# Designing a minibinder against an S4 domain-containing protein

A phenylalanine sits on one of the target's helices, offering its ring to an incoming binder, with a glycine-containing loop and several charged side chains elsewhere in the site. The target is an RNA-binding S4 domain-containing protein from Bacillota, and the sequence may represent just one domain of it.

Target sequence: MLETRFRDLVRLCAAGGRARFSAFLDEREAFEARKLAEREKAGNILLWGGYPEAERVMLGVFPDFIRPDEAEFPVDAVTAVFRKCDRLSHRDFLGALLHTGMERSALGDILVGEGRCVFFCRREISDFLLLQISKIGGTGVRMTKGFDGPLPEARRFEEWDAVVASARLDCAAAAAVSTSREKASAMIRSGLVQLNHETVVSPSEEVREGDTISVRGKGRFALDQVGPVTKKGRLILRGRKYL

Starting minibinder, 94 residues: SEFEKKKREVMRDFFKMFTENIGLLDDEDQELFSSFFRRFLKLFSKKAKRFNDEDFEELLKKTKKLRKAFKDPRANREEARKLMSEIIDFLERR

The two are predicted to dock like this:
């Protein structure tokens, strides 16, 4: 359980007087870690994955007398350069990295653009990767530590907005997938909808800013804004559909 | 190839041991294990090409013993340090 791992990190941090860090968390674990940080009202916890919008993050626990600092995390960035005419995908990079024998928990986000990929990893493995990987698929790559300039786009998305009756999951899901509230409610009751990576079967479940709604067969949606209320008493929702 | 499969098996076991344990060790053990991990990666990357089947089996055995020792790192601290030293010595001799 993530909570057990968190308490172990806190105990070790207190005993040793130094910051403690988890492995890279998957999306569900990262969401749980964010919830845990809020619930504990801990001022000395930080989540970091190498850049501000990172989805895969480590949990850092810091002593009370130290200001949490992203620079303390054992995260390295690696830039892989390849010819723009070569088409390498996130899947290509992930496959090559995992083929070295490492686990996904040693890897942060993998950001692929034209002719360039920036990915994040546990600091202890970056030099090994530079030695081991000179090709991905049949494509030659040149890897260096760090990155220059803006990061490649992490994910593509399409913005959406809607005006709904209330902050209910059935309302938000219906708006997000452009269907009726009745059909959305049926999908929720049938277990086809996840809220923050957990299946929810209650159509009346409240949604909040920062939530992620996943609808099987329709996509994943971030809920960026809940409100304000319109003149007619309806609720404005804004978000992003992951492509 | 059979060689690449065995190389990956060693690497997978070693990575799993590192990622499962590094964050849960005390300060001294964490630094020691992190240093050992980086040295192992460097040596194995250079030396694995010279391994026969017996070398891979021996290294896998040592790695599994070390992983088992990390189930209780305080109780097994000296055994873990001994195993780490043995692994480095083994790699250096190849």
């Amino acid at each position: 359980m993530l909570e057990t791992r968190f308490r172990d990190l806190v105990r070790l941090c207190a005993a040793g007087g130094r910051a403690r860090f988890s492995a890279f968390l998957d999306e569900r674990e990262a969401f749980e870690a964010r919830k845990l940080a809020e619930r504990e009202k801990a001022g000395n916890i930080l989540l970091w994955g190498g850049y501000p919008e990172a989805e895969r993050v480590m949990l850092g626990v810091f002593p009370d007398f130290i200001r949490p600092d992203e620079a303390e995390f054992p995260v390295d960035a690696v830039t892989a350069v390849f010819r723009k005419c070569d088409r390498l995908s996130h899947r290509d990079f992930l496959g090559a990295l995992l083929h070295t024998g490492m686990e996904r928990s040693a890897l942060g986000d993998i950001l692929v653009g034209e002719g360039r990929c920036v990915f994040f990893c546990r600091r202890e493995i970056s030099d090994f990767l530079l030695l081991q990987i000179s090709k991905i698929g049949g494509t030659g790559v040149r890897m260096t530590k760090g990155f220059d300039g803006p990061l490649p786009e992490a994910r593509r998305f399409e913005e959406w907005d809607a005006v709904v009756a209330s902050a209910r999951l059935d309302c938000a899901a219906a708006a997000a997938v452009s269907t009726s509230r009745e059909k959305a409610s049926a999908m929720i009751r049938s277990g086809l909808v996840q809220l923050n990576h957990e299946t929810v079967v209650s159509p009346s479940e409240e949604v909040r800013e920062g939530d992620t709604i996943s609808v099987r067969g329709k996509g994943r949606f971030a809920l960026d804004q809940v409100g304000p209320v319109t003149k007619k008493g309806r609720l404005i929702l804004r978000g992003r559909k992951y492509l | 190839s059979e060689f690449e499969k065995k190389k990956r098996e060693v690497m997978r076991d070693f990575f799993k041991m590192f990622t499962e344990n590094i964050g849960l060790l005390d300060d001294e053990d964490q630094e020691l294990f992190s240093s050992f991990f980086r040295r192992f990666l460097k040596l194995f990357s250079k030396k694995a090409k010279r391994f026969n089947d017996e070398d891979f089996e021996e290294l896998l055995k040592k790695t599994k013993k070390l992983r088992k020792a990390f189930k209780d790192p305080r109780a097994n601290r000296e055994e873990a340090r001994k195993l780490m030293s043995e692994i480095i010595d083994f790699l250096e001799r190849r």

All structures and binding outcomes here are computed, not measured.

That phenylalanine is the target's F128. At the start, binder M11, F15 and L41 pack against it, while binder D27 and E31 form salt bridges with target R20 and R18, respectively. Each mutant is made from, and compared with, the best design so far, called the working design. Mutated positions always belong to the binder.

## D to Y at position 27, R to N at 38, L to P at 41

This trio of helix 2 mutations is predicted to reduce affinity sharply. Originally, D27 pairs with target R20, R38 lies against target E124, and L41 touches target I125 and F128. The mutant has no reliable placement on the target. Lost charges and a helix-breaking proline are plausible causes, but their effects cannot be separated.

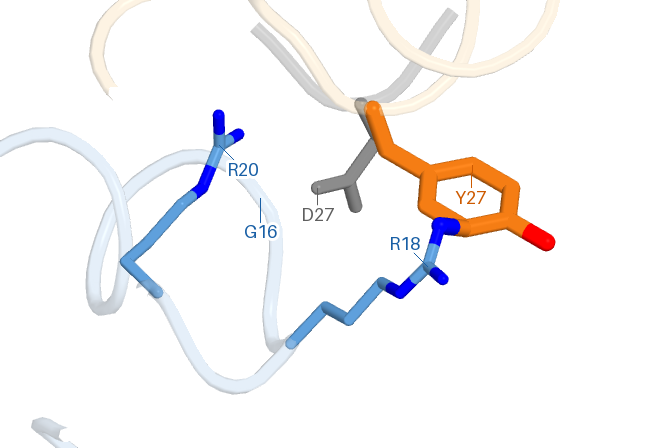
D to Y at position 27 near target G16, R18 and R20, with the old side chain gray, the new one orange and target residues blue. These views use one predicted model apiece and draw its polar contacts as dashes; the text goes by what most predictions agree on, which may be fewer bonds.

## F to N at position 37, S to I at 45

The predicted affinity of this mutant comes out far behind the working design. In helix 2, F37 packs against target E124 and I125, and S45 hydrogen-bonds to target Q132. No dependable complex emerges. Asparagine removes nonpolar surface and isoleucine removes a hydroxyl, so either could be responsible.

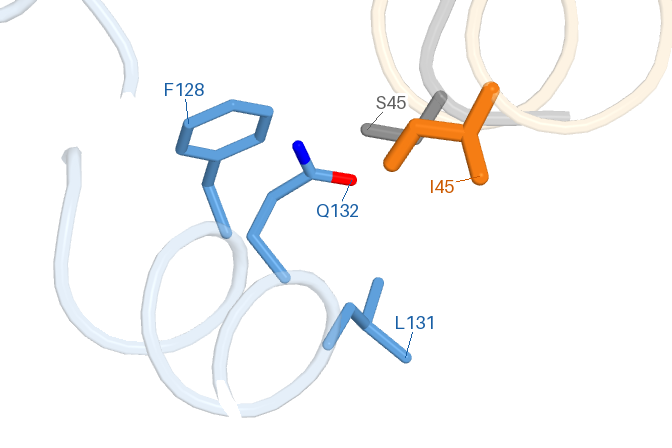
S to I at position 45, with target F128, L131 and Q132.

## F to Y at position 37

For this single mutation, the prediction is weaker binding. Y37 keeps the contact with target E124 but loses I125. Other contacts go too, including the hydrogen bond from binder T19 to target E103. The added hydroxyl may fit poorly here and shift the interface.

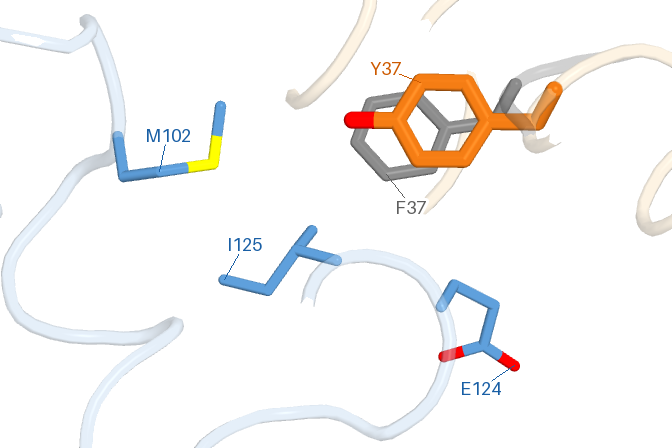
F to Y at position 37, with target M102, E124 and I125.

## K to R at position 6, A to V at 48

Together, these mutations are predicted to leave binding about the same. Neither position 6 in helix 1 nor position 48 in helix 2 touches the target consistently, before or after, which probably explains the tolerance. Neither mutation is kept.

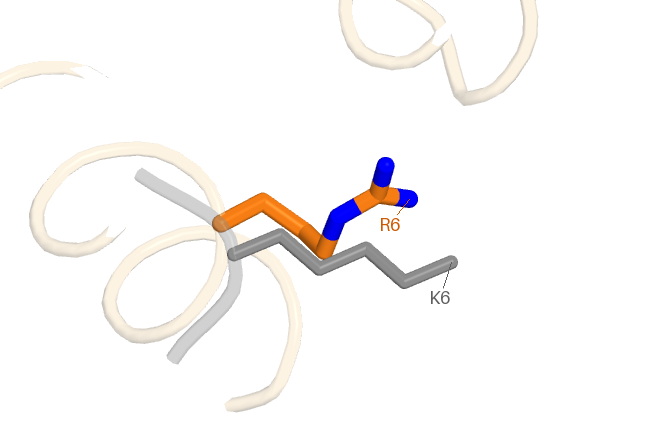
K to R at position 6, with no target residue close enough to draw.

## R to F at position 12, F to L at 15

After these helix 1 mutations, the binder is expected to hold the target far more loosely. R12 only grazes target G101, whereas F15 nestles among target G101, M102, I125 and F128. The mutant's position is uncertain. Losing the ring at 15 is a natural suspect, although the pair cannot establish that.

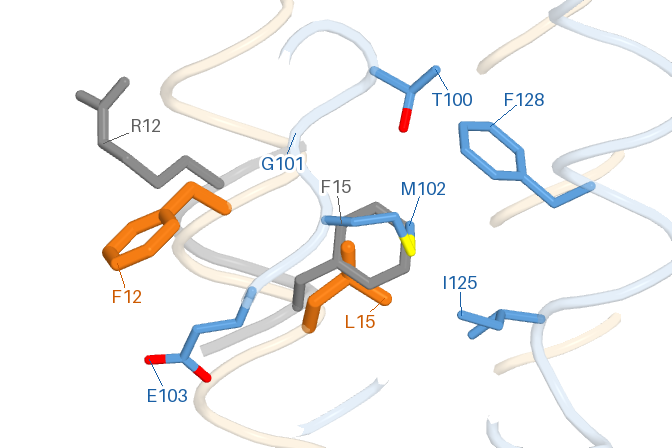
F to L at position 15 and R to F at 12, with target residues including G101, M102, I125 and F128.

## F to L at position 15

On its own, this mutation likely disfavors complex formation, by the computed comparison. L15 retains target M102 but no longer reaches G101, I125 or F128, and the salt bridge between binder E31 and target R18 also disappears. Leucine is hydrophobic too, so the ring's size and flat shape seem to matter.

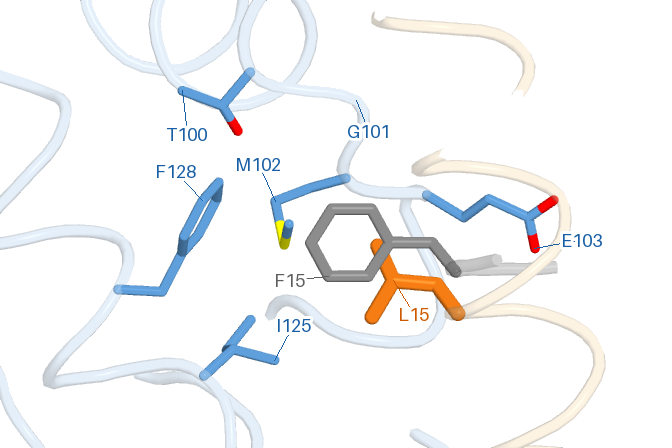
F to L at position 15, with target residues including G101, M102, I125 and F128.

## L to Y at position 24

This mutation is predicted to enhance affinity. In the loop between helices 1 and 2, L24 only brushes target D8 and L12. Y24 packs against target R5, D8, L9 and L12. Its longer, flatter side chain appears to cover a helical surface that leucine hardly reaches. Y24 joins the working design.

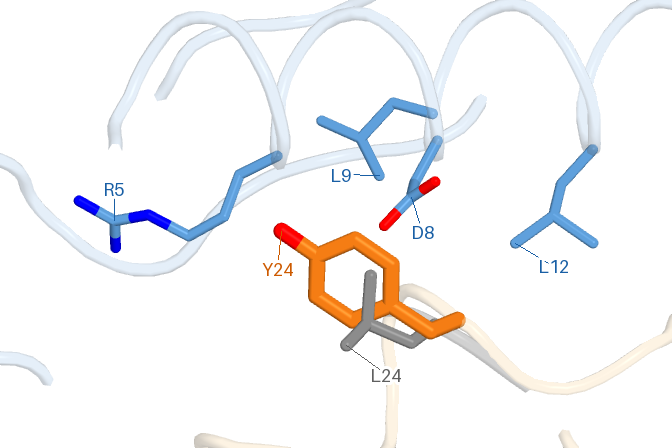
L to Y at position 24, with target R5, D8, L9 and L12.

## F to R at position 15, I to L at 22, Q to N at 30

In predicted affinity, this mutant falls far behind the working design. Loop residue I22 and helix 2 residue Q30 make only glancing contacts, with target R122 and with R18 and R20, respectively. No trustworthy binding arrangement is found. Putting a charge into the largely nonpolar site of F15 is the likeliest problem, though it is not isolated.

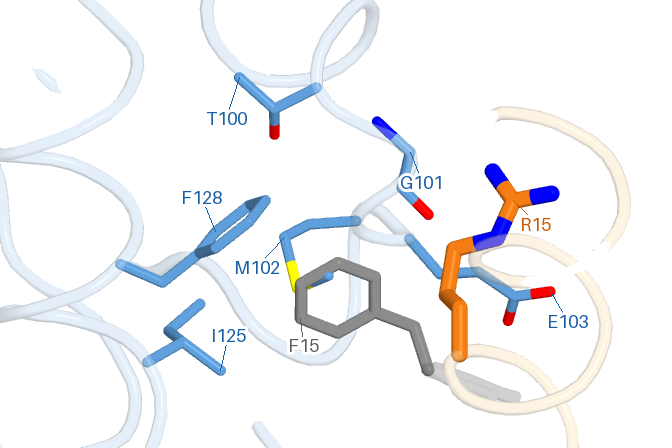
F to R at position 15, with target residues including G101, M102, I125 and F128.

## R to K at position 12, D to N at 27

The prediction for this pair is improved binding. K12 settles against target G101, which arginine only skimmed. N27 trades the salt bridge with target R20 for a hydrogen bond, stays against R18, and adds a hydrogen bond to the backbone of target G16. An amide can donate hydrogen bonds as well as accept them, which may suit this loop. Both mutations are carried forward, with the credit undivided.

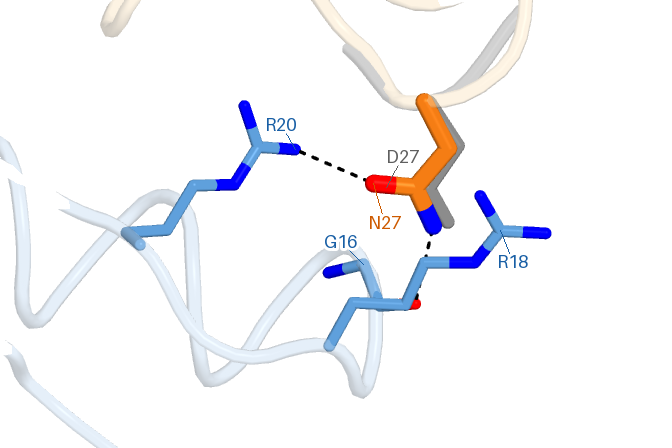
D to N at position 27, with target G16, R18 and R20.

## Q to E at position 30

The calculations predict that this helix 2 mutation strengthens binding. Q30 lightly touches target R20, and E30 lightly touches both R20 and R122. Meanwhile, binder F18 gains contact with target I125 as F37 and L41 lose it. No salt bridge appears, so the contacts explain little, though attraction to the nearby arginines may help. E30 is retained.

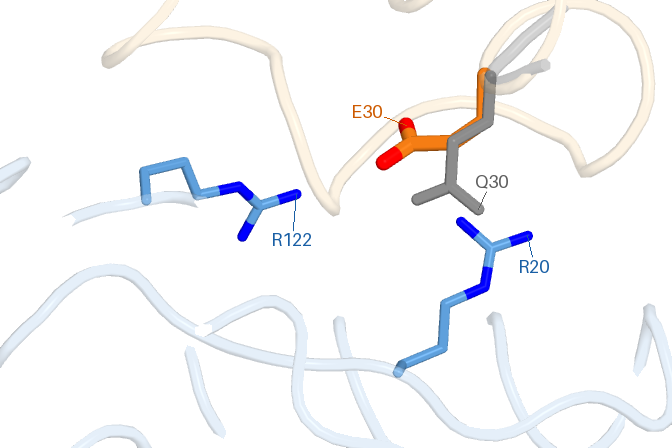
Q to E at position 30, with target R20 and R122.

## I to P at position 22, S to M at 45

With these mutations, the modelled binder grips much more loosely than the working design. P22 loses most of isoleucine's contact with target R122. M45 packs against target F128 and Q132 but gives up serine's hydrogen bond to Q132. Binder E30 gains salt bridges to target R18 and R20, yet Y24 slips off target L9. New contacts can evidently accompany a poorer overall fit.

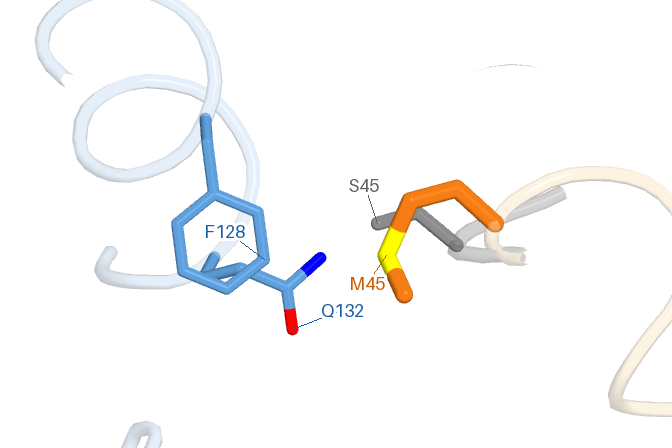
S to M at position 45, with target F128 and Q132.

## T to I at position 19, Y to W at 24

This combination is predicted to strongly disfavor complex formation. T19, in helix 1, sits at the edge of target E103, S105 and A106, while Y24 rests on target D8, L9 and L12. The mutant cannot be placed with confidence. Both replacements are bulkier, but we cannot tell whether either crowds the site.

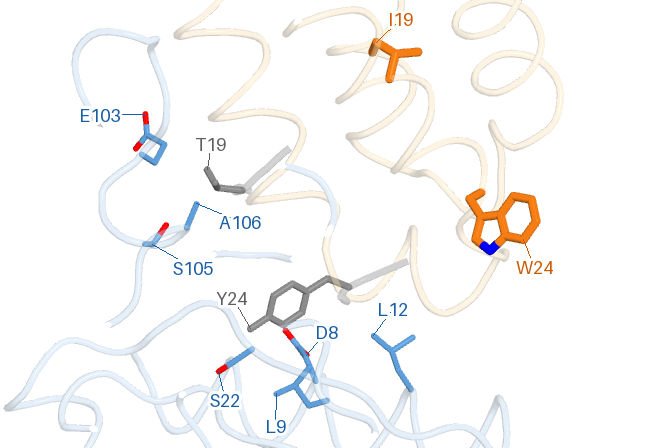
Y to W at position 24 and T to I at 19, laid onto the earlier design's pose, with target residues including D8, L9, L12 and E103.

## K to R at position 6, M to L at 11, I to V at 22

These three mutations are predicted to roughly preserve affinity. R6 stays clear of the target, L11 in helix 1 takes over methionine's contact with target F128, and V22 still meets target R122. Similar nonpolar side chains appear able to do the same jobs. The working design is unchanged.

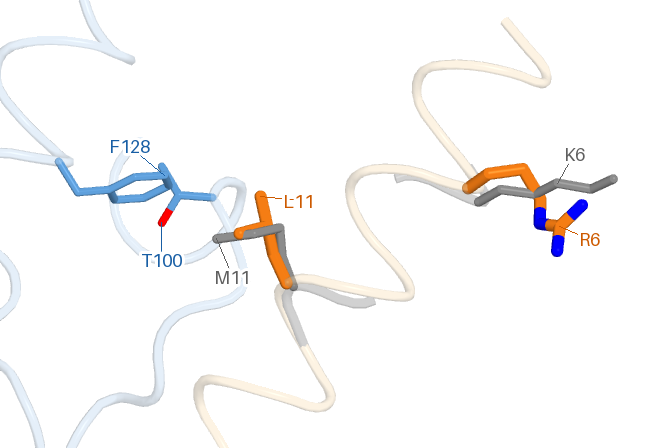
M to L at position 11 and K to R at 6, with target T100 and F128.

## G to L at position 23, Y to S at 24

The computed affinity of this loop mutant trails the working design by a wide margin. G23 lies just within reach of target L9, L12, R20 and F21, and Y24 covers target D8, L9 and L12. No convincing complex results. Leucine may crowd or stiffen the turn, while serine removes the ring's packing surface.

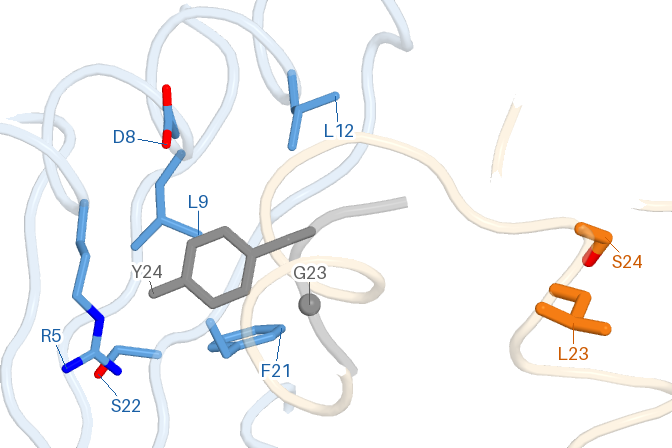
Y to S at position 24 and G to L at 23, laid onto the earlier design's pose, with target residues including R5, D8, L9 and L12.

## F to V at position 37, R to Y at 38, R to A at 67

For this trio, the prediction is stronger binding. F37 has only marginal contact with target E124 and I125 by now, whereas V37 packs against E124. Y38 keeps arginine's contact with E124, and position 67, in helix 3, remains away from the target. Binder L41 regains target I125, and new hydrogen bonds join binder K7 to target Q132 and, through backbone, binder E20 to target R5. Helix 2 may sit better, but no single mutation can be credited. All three are kept.

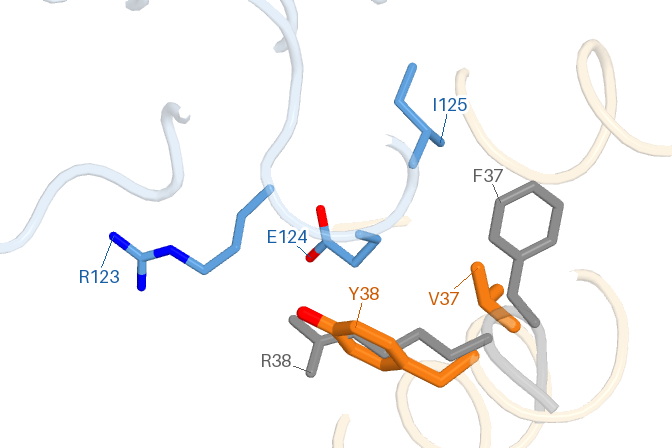
R to Y at position 38 and F to V at 37, with target R123, E124 and I125.

## M to L at position 11, I to V at 22

In the new working design, this pair is predicted to leave binding essentially unchanged. L11 maintains the contact with target F128 and V22 the one with R122, while binder S45 loses touch with target L131. These positions again seem to accept conservative substitutions. Neither is adopted.

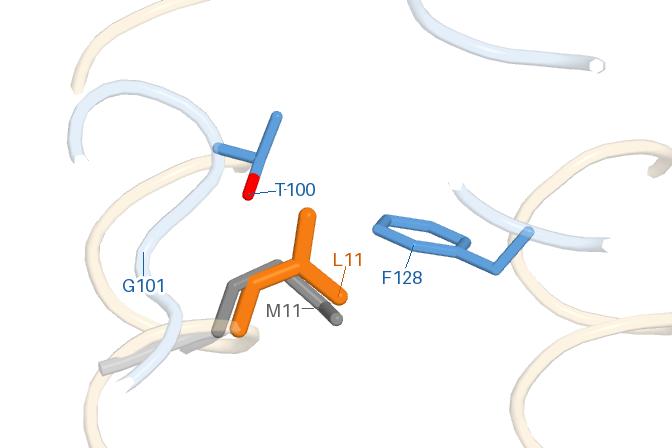
M to L at position 11, with target T100, G101 and F128.

## T to I at position 19

With this mutation alone, the binder is expected to hold on far more loosely. T19 rests against target E103, whereas I19 packs against target A23, A106 and R122. Helix 1 gains contacts with target G101, but binder F18 loses target I125 and E20 loses its hydrogen bond to target R5. A larger, wholly nonpolar side chain may displace the helix in these partly polar surroundings.

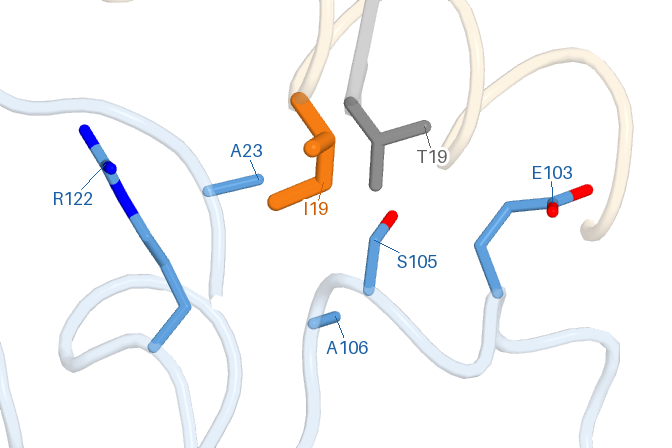
T to I at position 19, with target A23, E103, S105, A106 and R122.

## K to G at position 49

This mutation likely leaves complex formation about as favorable, according to the models. Neither residue at this helix 2 position makes a lasting target contact, although binder S45 loses target L131. Glycine can destabilize helices, but no clear cost shows here. K49 stays.

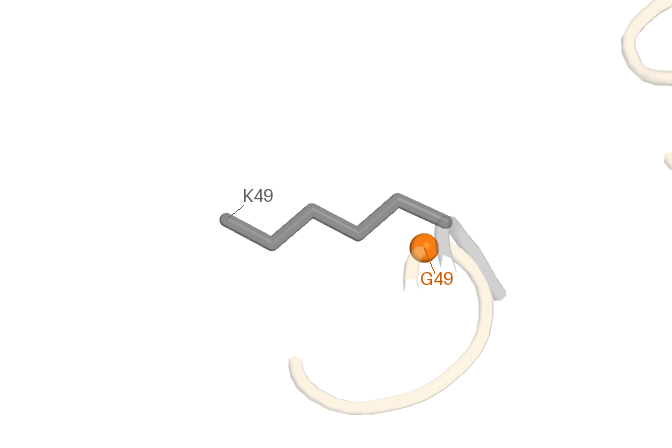
K to G at position 49, with no target residue close enough to draw.

## What this target wants from a binder

The best design overall carries K12, Y24, N27, E30, V37, Y38 and A67. It is predicted to bind far better than the starting design, with a confidently modelled interface.

Final sequence: SEFEKKKREVMKDFFKMFTENIGYLDNEDEELFSSFVYRFLKLFSKKAKRFNDEDFEELLKKTKKLAKAFKDPRANREEARKLMSEIIDFLERR

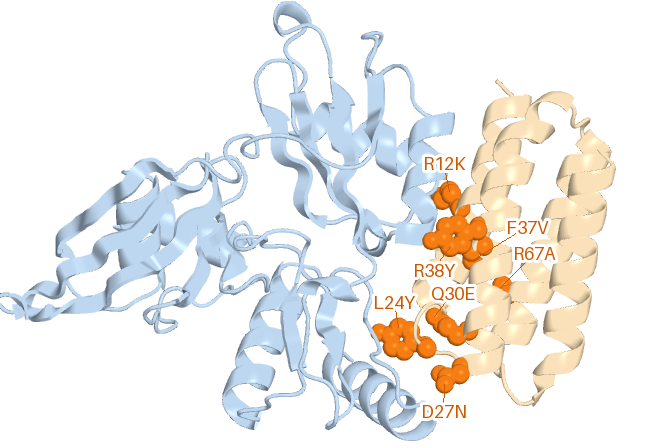
The final complex, with the target pale blue, the binder pale orange and side chains that differ from the start shown as orange spheres.

The predictions favor a hydrophobic center around target M102, I125 and F128, with phenylalanine at binder position 15 supported by M11, F18 and L41. They also favor tyrosine at 24 against the target helix bearing R5, D8 and L9, and small, polar threonine at 19 beside target E103. Positions 11 and 22 tolerate leucine and valine, respectively.

Near target R18 and R20, the favored binder residues are acidic E30 and E31, together with the hydrogen-bonding amide of N27. Against target E124, they are V37 and Y38. Support for N27, V37 and Y38 comes only from combined mutations.

The clearest things to avoid, by these predictions, are leucine at 15, isoleucine at 19 and tyrosine at 37. Prolines at the interface, changes to G23 and larger nonpolar replacements for S45, which hydrogen-bonds to target Q132, also deserve caution, although each is tried only alongside other mutations.